The target is a SiaC family regulatory phosphoprotein domain-containing protein from Bacteroidota.

Target sequence: MEDLYIPILEDEYDKPFVHFRADSGECEISGESFPEKTAEFYDRLITWLKRYMEEVKGPIDFSIRLSYFNTSSSKRILEIMILLQKYTEAGGKVSSRWHYDPEDLDMEEDIEDLKIISKLPLEMKPEGGETRFKTYDDGED

Starting minibinder: MLYAYMRMFKMVYDVIAEYERLVAEARAAGDKKNQKRFEDQLEDMQDWIEMLKVLLAEAIEEQLRRNGPAGLFN

All structures and changes in binding described here are predictions, not measurements.

## Variant 1: R7Q/W48H

Modelling suggests that R7Q/W48H greatly hinders recognition of the target compared with the starting design, which remains the parent until a variant improves on it. In the parent, R7 on helix 1 forms salt bridges with target E109 and D113, while W48 on helix 2 lies against target S74 and K75. The variant cannot be placed reliably, perhaps because it gives up both a positive charge and a broad nonpolar ring.

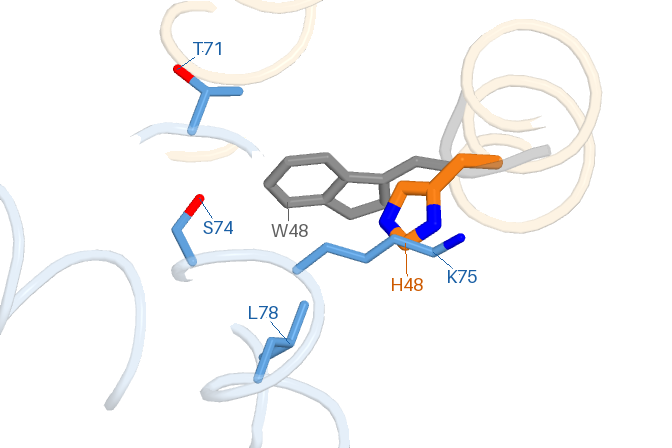
W48H laid onto the parent's pose, with the old side chain in gray, the new one in orange and target T71, S74, K75 and L78 in blue. Throughout, dashed lines are the polar contacts of just the one model drawn; the description keeps to bonds found in a majority of the models.

## Variant 2: Y5M/L55T

The Y5M/L55T variant's predicted affinity sinks far below the parent's. Binder Y5 on helix 1 normally covers target I117, and L55 on helix 2 meets target I82. No dependable pose emerges, but removing the ring and introducing a small, polar threonine may leave these isoleucines poorly covered.

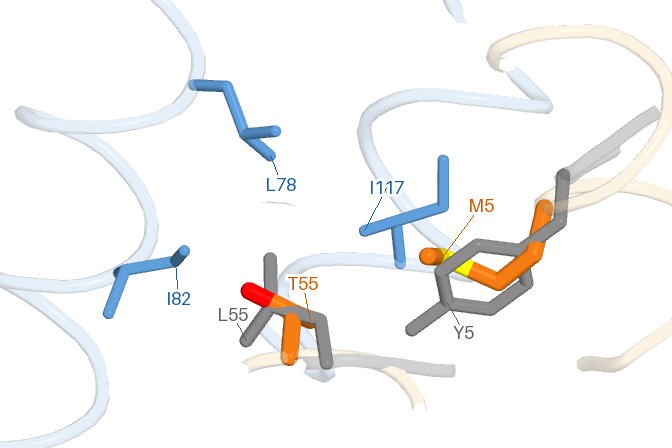
Y5M and L55T with target L78, I82 and I117.

## Variant 3: M1Y/D44Q

Following M1Y/D44Q, computed binding is sharply reduced. At the binder's N-terminus, tyrosine only grazes target I116, where methionine rested. On helix 2, glutamine loses the salt bridges from D44 to target K75 and R76, along with a backbone hydrogen bond to K75. Either mutation could be responsible.

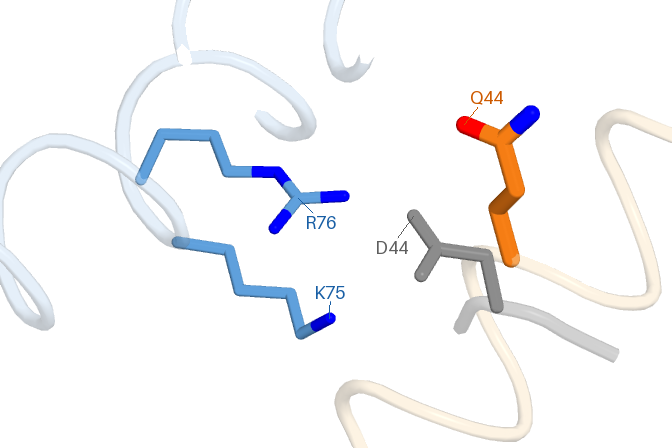
D44Q with target K75 and R76.

## Variant 4: Y5R/M8S

For Y5R/M8S, the model gives severely impaired binding. On the parent's helix 1, Y5 and M8 share target I117, and M8 also reaches target L114. The variant's placement is uncertain, but a charged arginine and a short serine are probably poor partners for this hydrophobic patch.

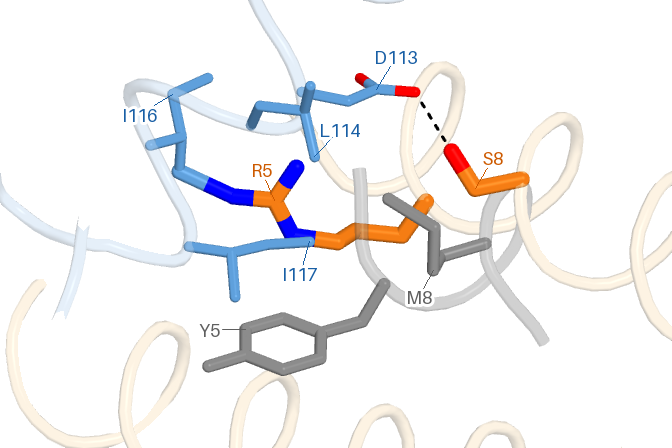
Y5R and M8S with target D113, L114, I116 and I117.

## Variant 5: A4L/Y5R

Under A4L/Y5R, the interface is expected to become much weaker. Binder A4 on helix 1 normally sits against target D113 and I116, with Y5 on target I117. Neither replacement holds a lasting contact, and the binder shifts, its R7 leaving target D113 for D106 and D110. Added bulk, added charge or both may dislodge the helix.

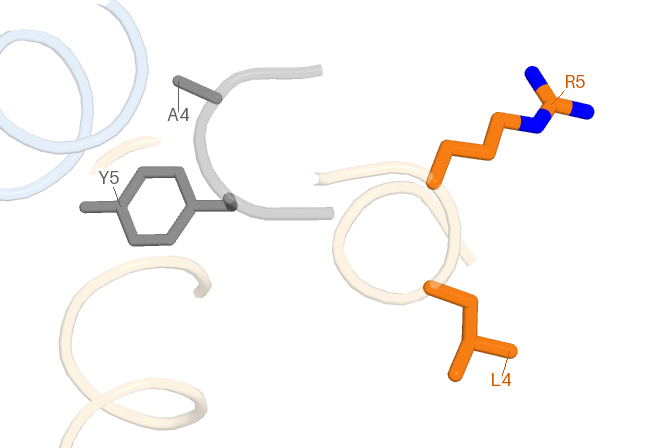
A4L and Y5R, with the parent laid onto the new pose.

## Variant 6: R7Y/M11H

Modelling suggests that R7Y/M11H hinders recognition. Binder Y7 still touches target E109 but cannot form arginine's salt bridges. A turn along helix 1, H11 hydrogen-bonds to target T71 in place of methionine's packing. Losing the charge beside an acidic surface is a plausible cost.

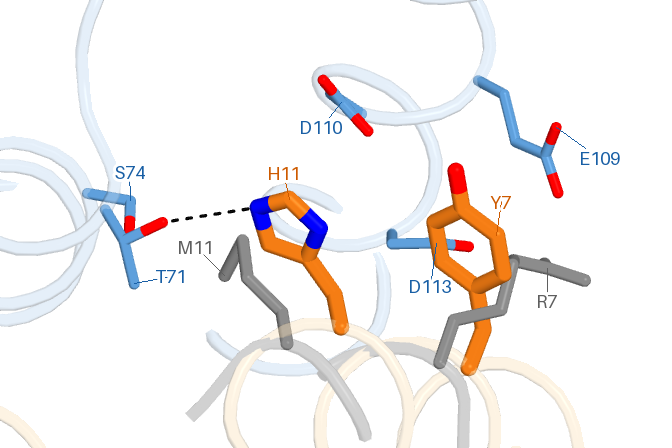
R7Y and M11H with target T71, E109, D110 and D113.

## Variant 7: D44S/L55A

The D44S/L55A variant's modelled affinity falls far below the parent's. Serine removes the charge that paired with target K75 and R76, and alanine removes most of the side chain that met target I82. Without a trustworthy pose, contacts cannot show which matters.

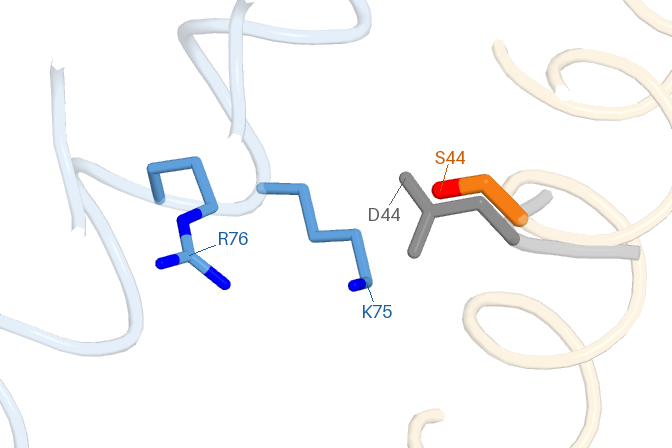
D44S with target K75 and R76.

## Variant 8: R7N/V15L

Following R7N/V15L, predicted binding is reduced. Binder N7 offers a hydrogen bond to target D113 in place of the salt bridges to E109 and D113. Farther along helix 1, L15 touches target T71 as valine does, so the shorter, neutral residue at position 7 seems the likelier cause.

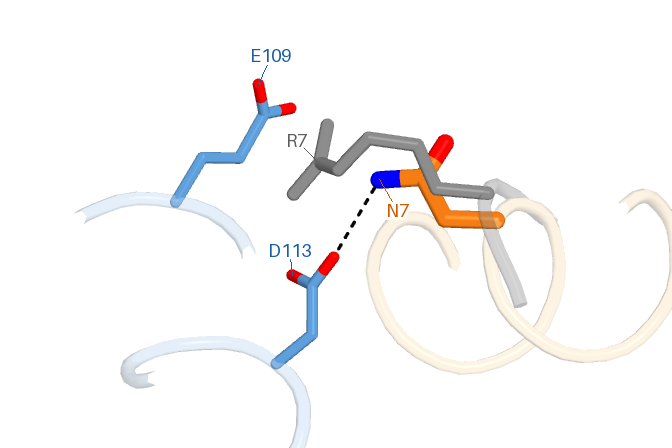
R7N with target E109 and D113.

## Variant 9: M1I/W48Q

The prediction for M1I/W48Q is greatly impaired binding. Binder I1 preserves the contact with target I116, whereas Q48 keeps target K75 but loses S74. This suggests that a flexible amide substitutes poorly for tryptophan's flat face, though the mutations are not tested separately.

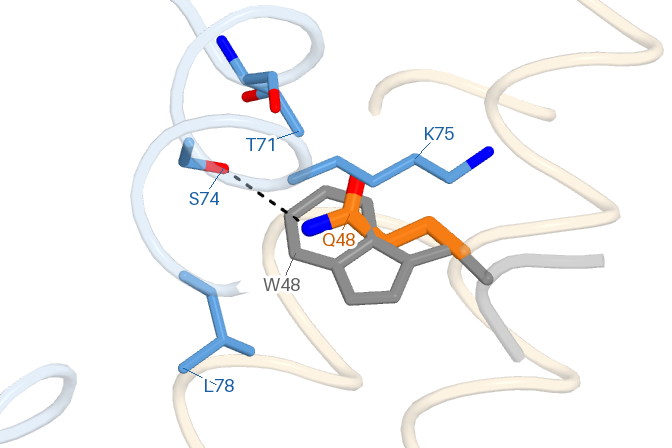
W48Q with target T71, S74, K75 and L78.

## Variant 10: M1F/A4L

Under M1F/A4L, the modelled interface becomes much weaker. Binder F1 fails to settle on target I116, and L4 meets target I116 and I117 rather than D113 and I116. The start of the binder may have little room for larger side chains.

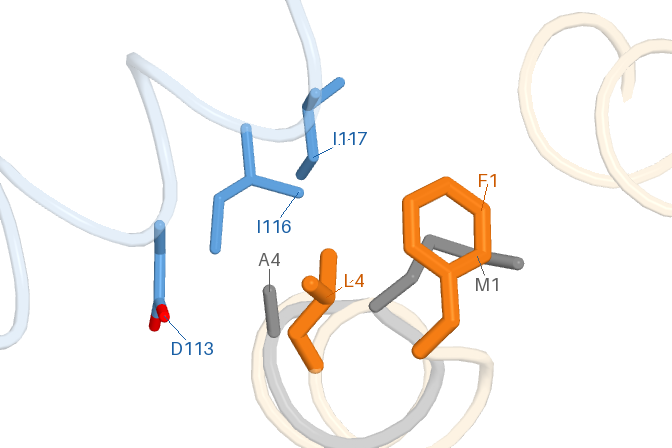
M1F and A4L with target D113, I116 and I117.

## Variant 11: R7Y/E62Q

The model suggests that R7Y/E62Q severely hinders recognition. Binder Y7 hydrogen-bonds to target D110 instead of pairing with E109 and D113. Late in helix 2, Q62 turns the salt bridge to target K119 into a hydrogen bond. Neutral polar contacts appear not to replace the charged pairs.

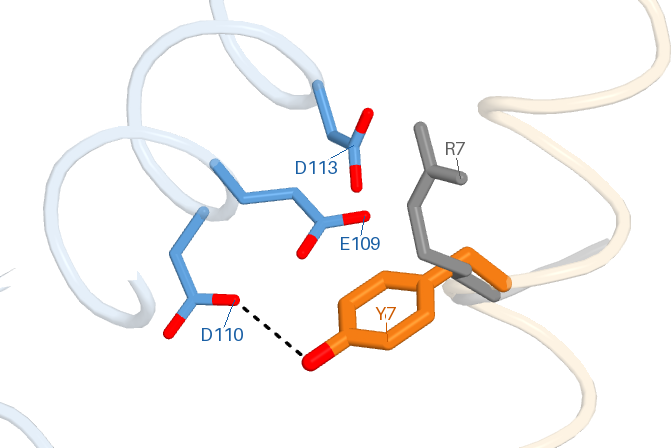
R7Y with target E109, D110 and D113.

## Variant 12: M1F/A4S

The M1F/A4S variant's computed affinity drops far below the parent's. Binder S4 keeps alanine's contacts and adds a hydrogen bond to target D113, but F1 only brushes target I116, and binder M11 leaves target T71. The lost packing may outweigh the new bond.

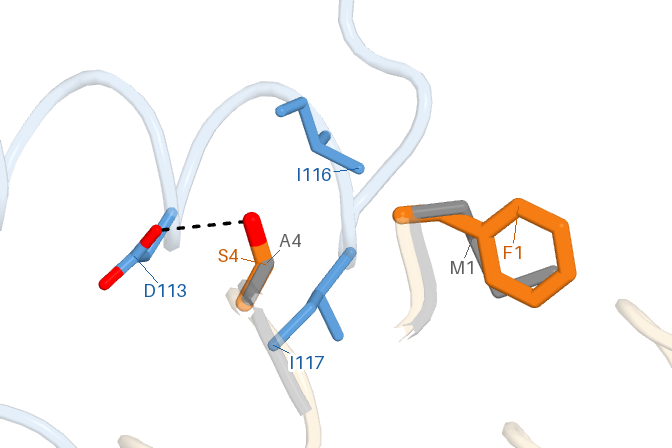
M1F and A4S with target D113, I116 and I117.

## Variant 13: R7L/E62Q

Following R7L/E62Q, predicted binding is greatly reduced. Nonpolar L7 hardly reaches target E109 and D113, and binder Q62 again makes only a hydrogen bond to target K119. Both variants with E62Q fare very badly, which hints that this charge matters, although both also lose R7.

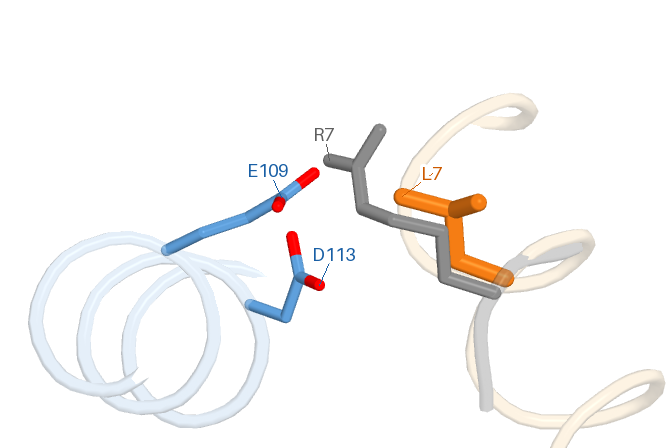
R7L with target E109 and D113.

## Variant 14: V15M/L55F

For V15M/L55F, the model returns impaired binding. Binder M15 still meets target T71, and F55 still meets target I82. The contacts do not explain the decline, though the larger side chains may fit less well.

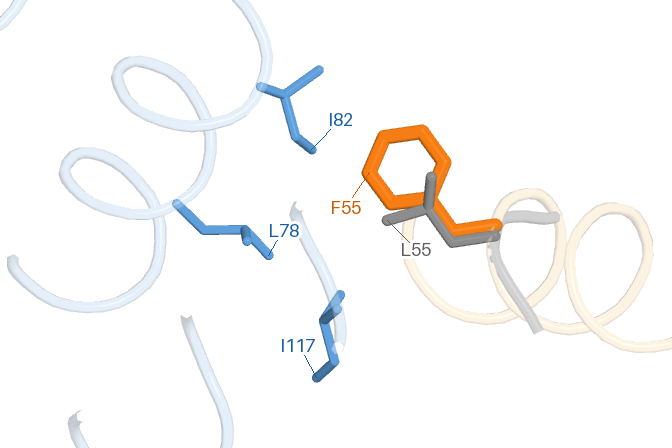
L55F with target L78, I82 and I117.

## Variant 15: R7A/V15Y

Under R7A/V15Y, the interface is predicted to weaken. Binder A7 loses the salt bridges and scarcely reaches target D113, while Y15 retains the contact with target T71. The missing arginine is again the simplest explanation.

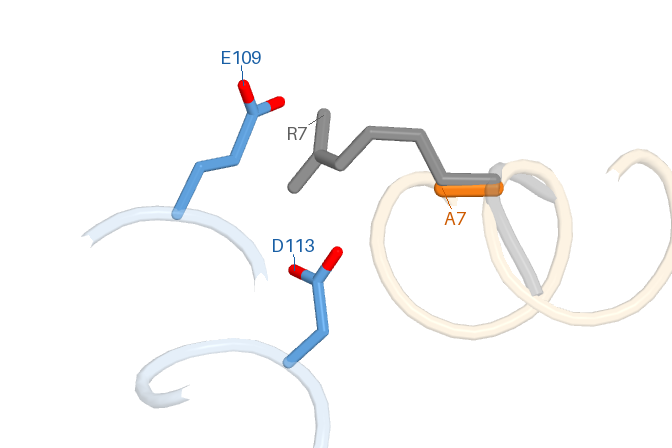
R7A with target E109 and D113.

## Variant 16: M11K/D44S

Modelling suggests that M11K/D44S greatly enhances recognition, and this variant becomes the parent. Binder K11 exchanges methionine's contact with target T71 for a salt bridge to D110, in the acidic patch that R7 already engages. Binder S44 gives up the salt bridges to target K75 and R76 and only skims K75. Elsewhere, binder Q41 gains a hydrogen bond to the backbone of target E36, and binder M51 settles against K75.

The new charge pair is a plausible source of the gain, but neither mutation is isolated. In this setting, the D44 salt bridges appear dispensable.

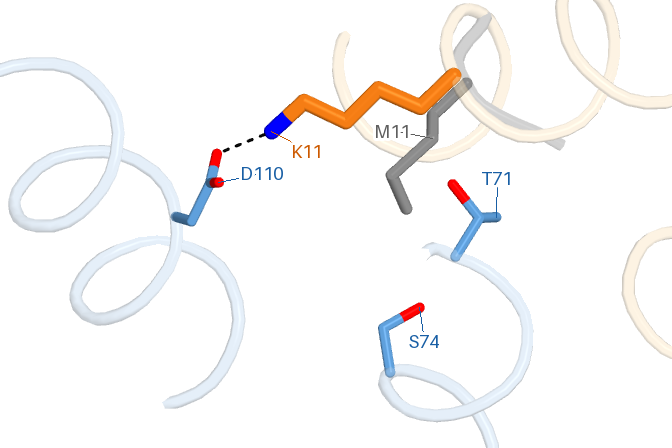
M11K with target T71, S74 and D110.

## Variant 17: M1L/A4R

The M1L/A4R variant's predicted affinity sinks below that of the new parent. Binder R4 adds salt bridges to target E109 and D113 but loses the contact that alanine makes with target I117 in this parent. Binder L1 only grazes target I116. With R7 and K11 already serving the acidic patch, more charge may not repay the lost hydrophobic contact.

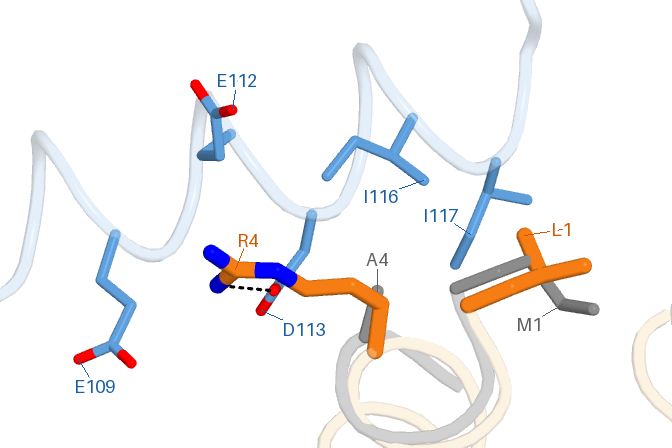
M1L and A4R with target E109, D113, I116 and I117.

## Variant 18: Q41K/W48F

Following Q41K/W48F, computed binding is enhanced, and both mutations join M11K/D44S in the parent. On helix 2, K41 keeps the hydrogen bond to the backbone of target E36 and adds a salt bridge to that loop residue's side chain. Binder F48 lacks the hydrogen bond that W48 makes to target S74 in the previous parent, but nestles against S74, K75 and L78. Binder S44 also gains hydrogen bonds to K75. The added charge pair, the more compact ring or both may account for the gain.

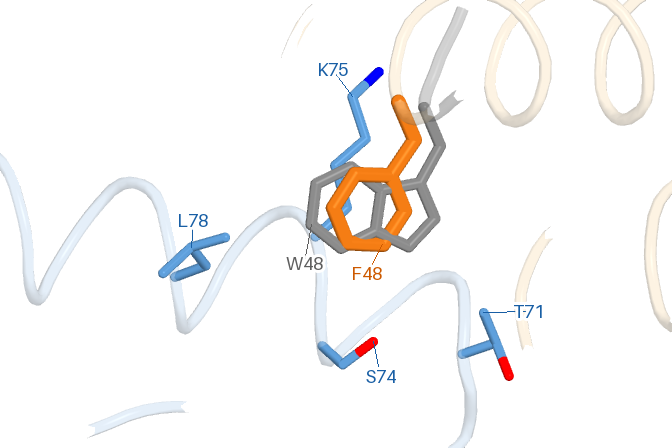
W48F with target T71, S74, K75 and L78.

## Variant 19: K41Y/L52W

The prediction for K41Y/L52W is impaired binding, so neither mutation is kept. Binder Y41 leaves target E36 to lie against S72 and hydrogen-bond to its backbone. Also on helix 2, W52 finds no stable partner, where leucine lightly touched target L78. Binder M1 and M8 lose target I116 and L114 respectively, so the cost may combine a lost salt bridge with disturbed packing.

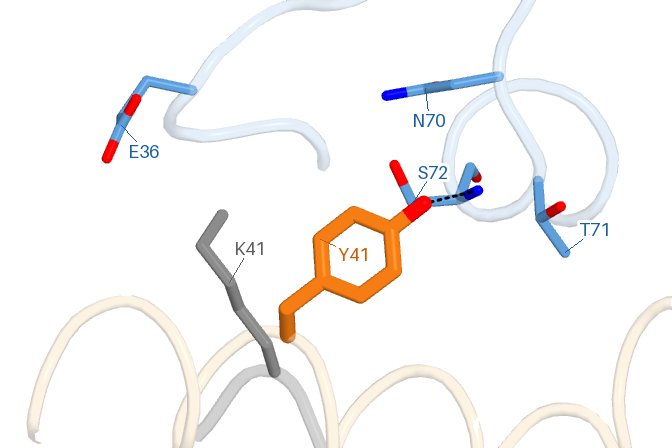
K41Y with target E36, N70, T71 and S72.

## The final design

The best design is variant 18, which carries M11K/Q41K/D44S/W48F. It is predicted to bind far better than the starting design, and its interface is modelled with confidence.

Final sequence: MLYAYMRMFKKVYDVIAEYERLVAEARAAGDKKNQKRFEDKLESMQDFIEMLKVLLAEAIEEQLRRNGPAGLFN

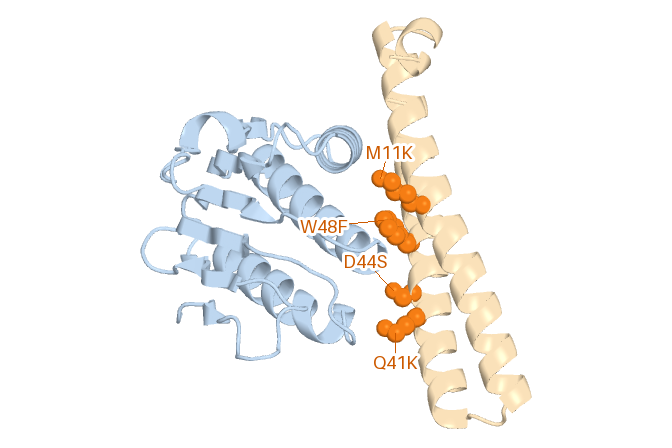
The final complex, with the target in pale blue, the binder in pale orange and the side chains changed by M11K/Q41K/D44S/W48F as orange spheres.

## What this target wants from a binder

The predictions favor well-placed complementary charges. Long, positive side chains at binder positions 7 and 11 serve target E109, D110 and D113. Binder R37 and K41 pair with target E36, and binder E62 with target K119. Position 44 need not be acidic, since a serine there can hydrogen-bond to target K75.

They also favor closely fitted nonpolar packing. Binder M1, a small A4, Y5 and M8 cover target L114, I116 and I117, while binder V15 and M45 meet target T71 and S72. A hydrophobic aromatic ring at position 48 suits target S74, K75 and L78, and binder M51 and L55 extend the contact to target E79 and I82.

The predictions argue against neutralizing R7 or E62, adding charge at position 5, putting polar residues at 8, 48 or 55, and adding bulk at 1, 4 or 52. Extra hydrogen bonds or salt bridges do not guarantee a gain when packing is lost. Because every variant pairs two mutations, these preferences for individual positions remain inferences.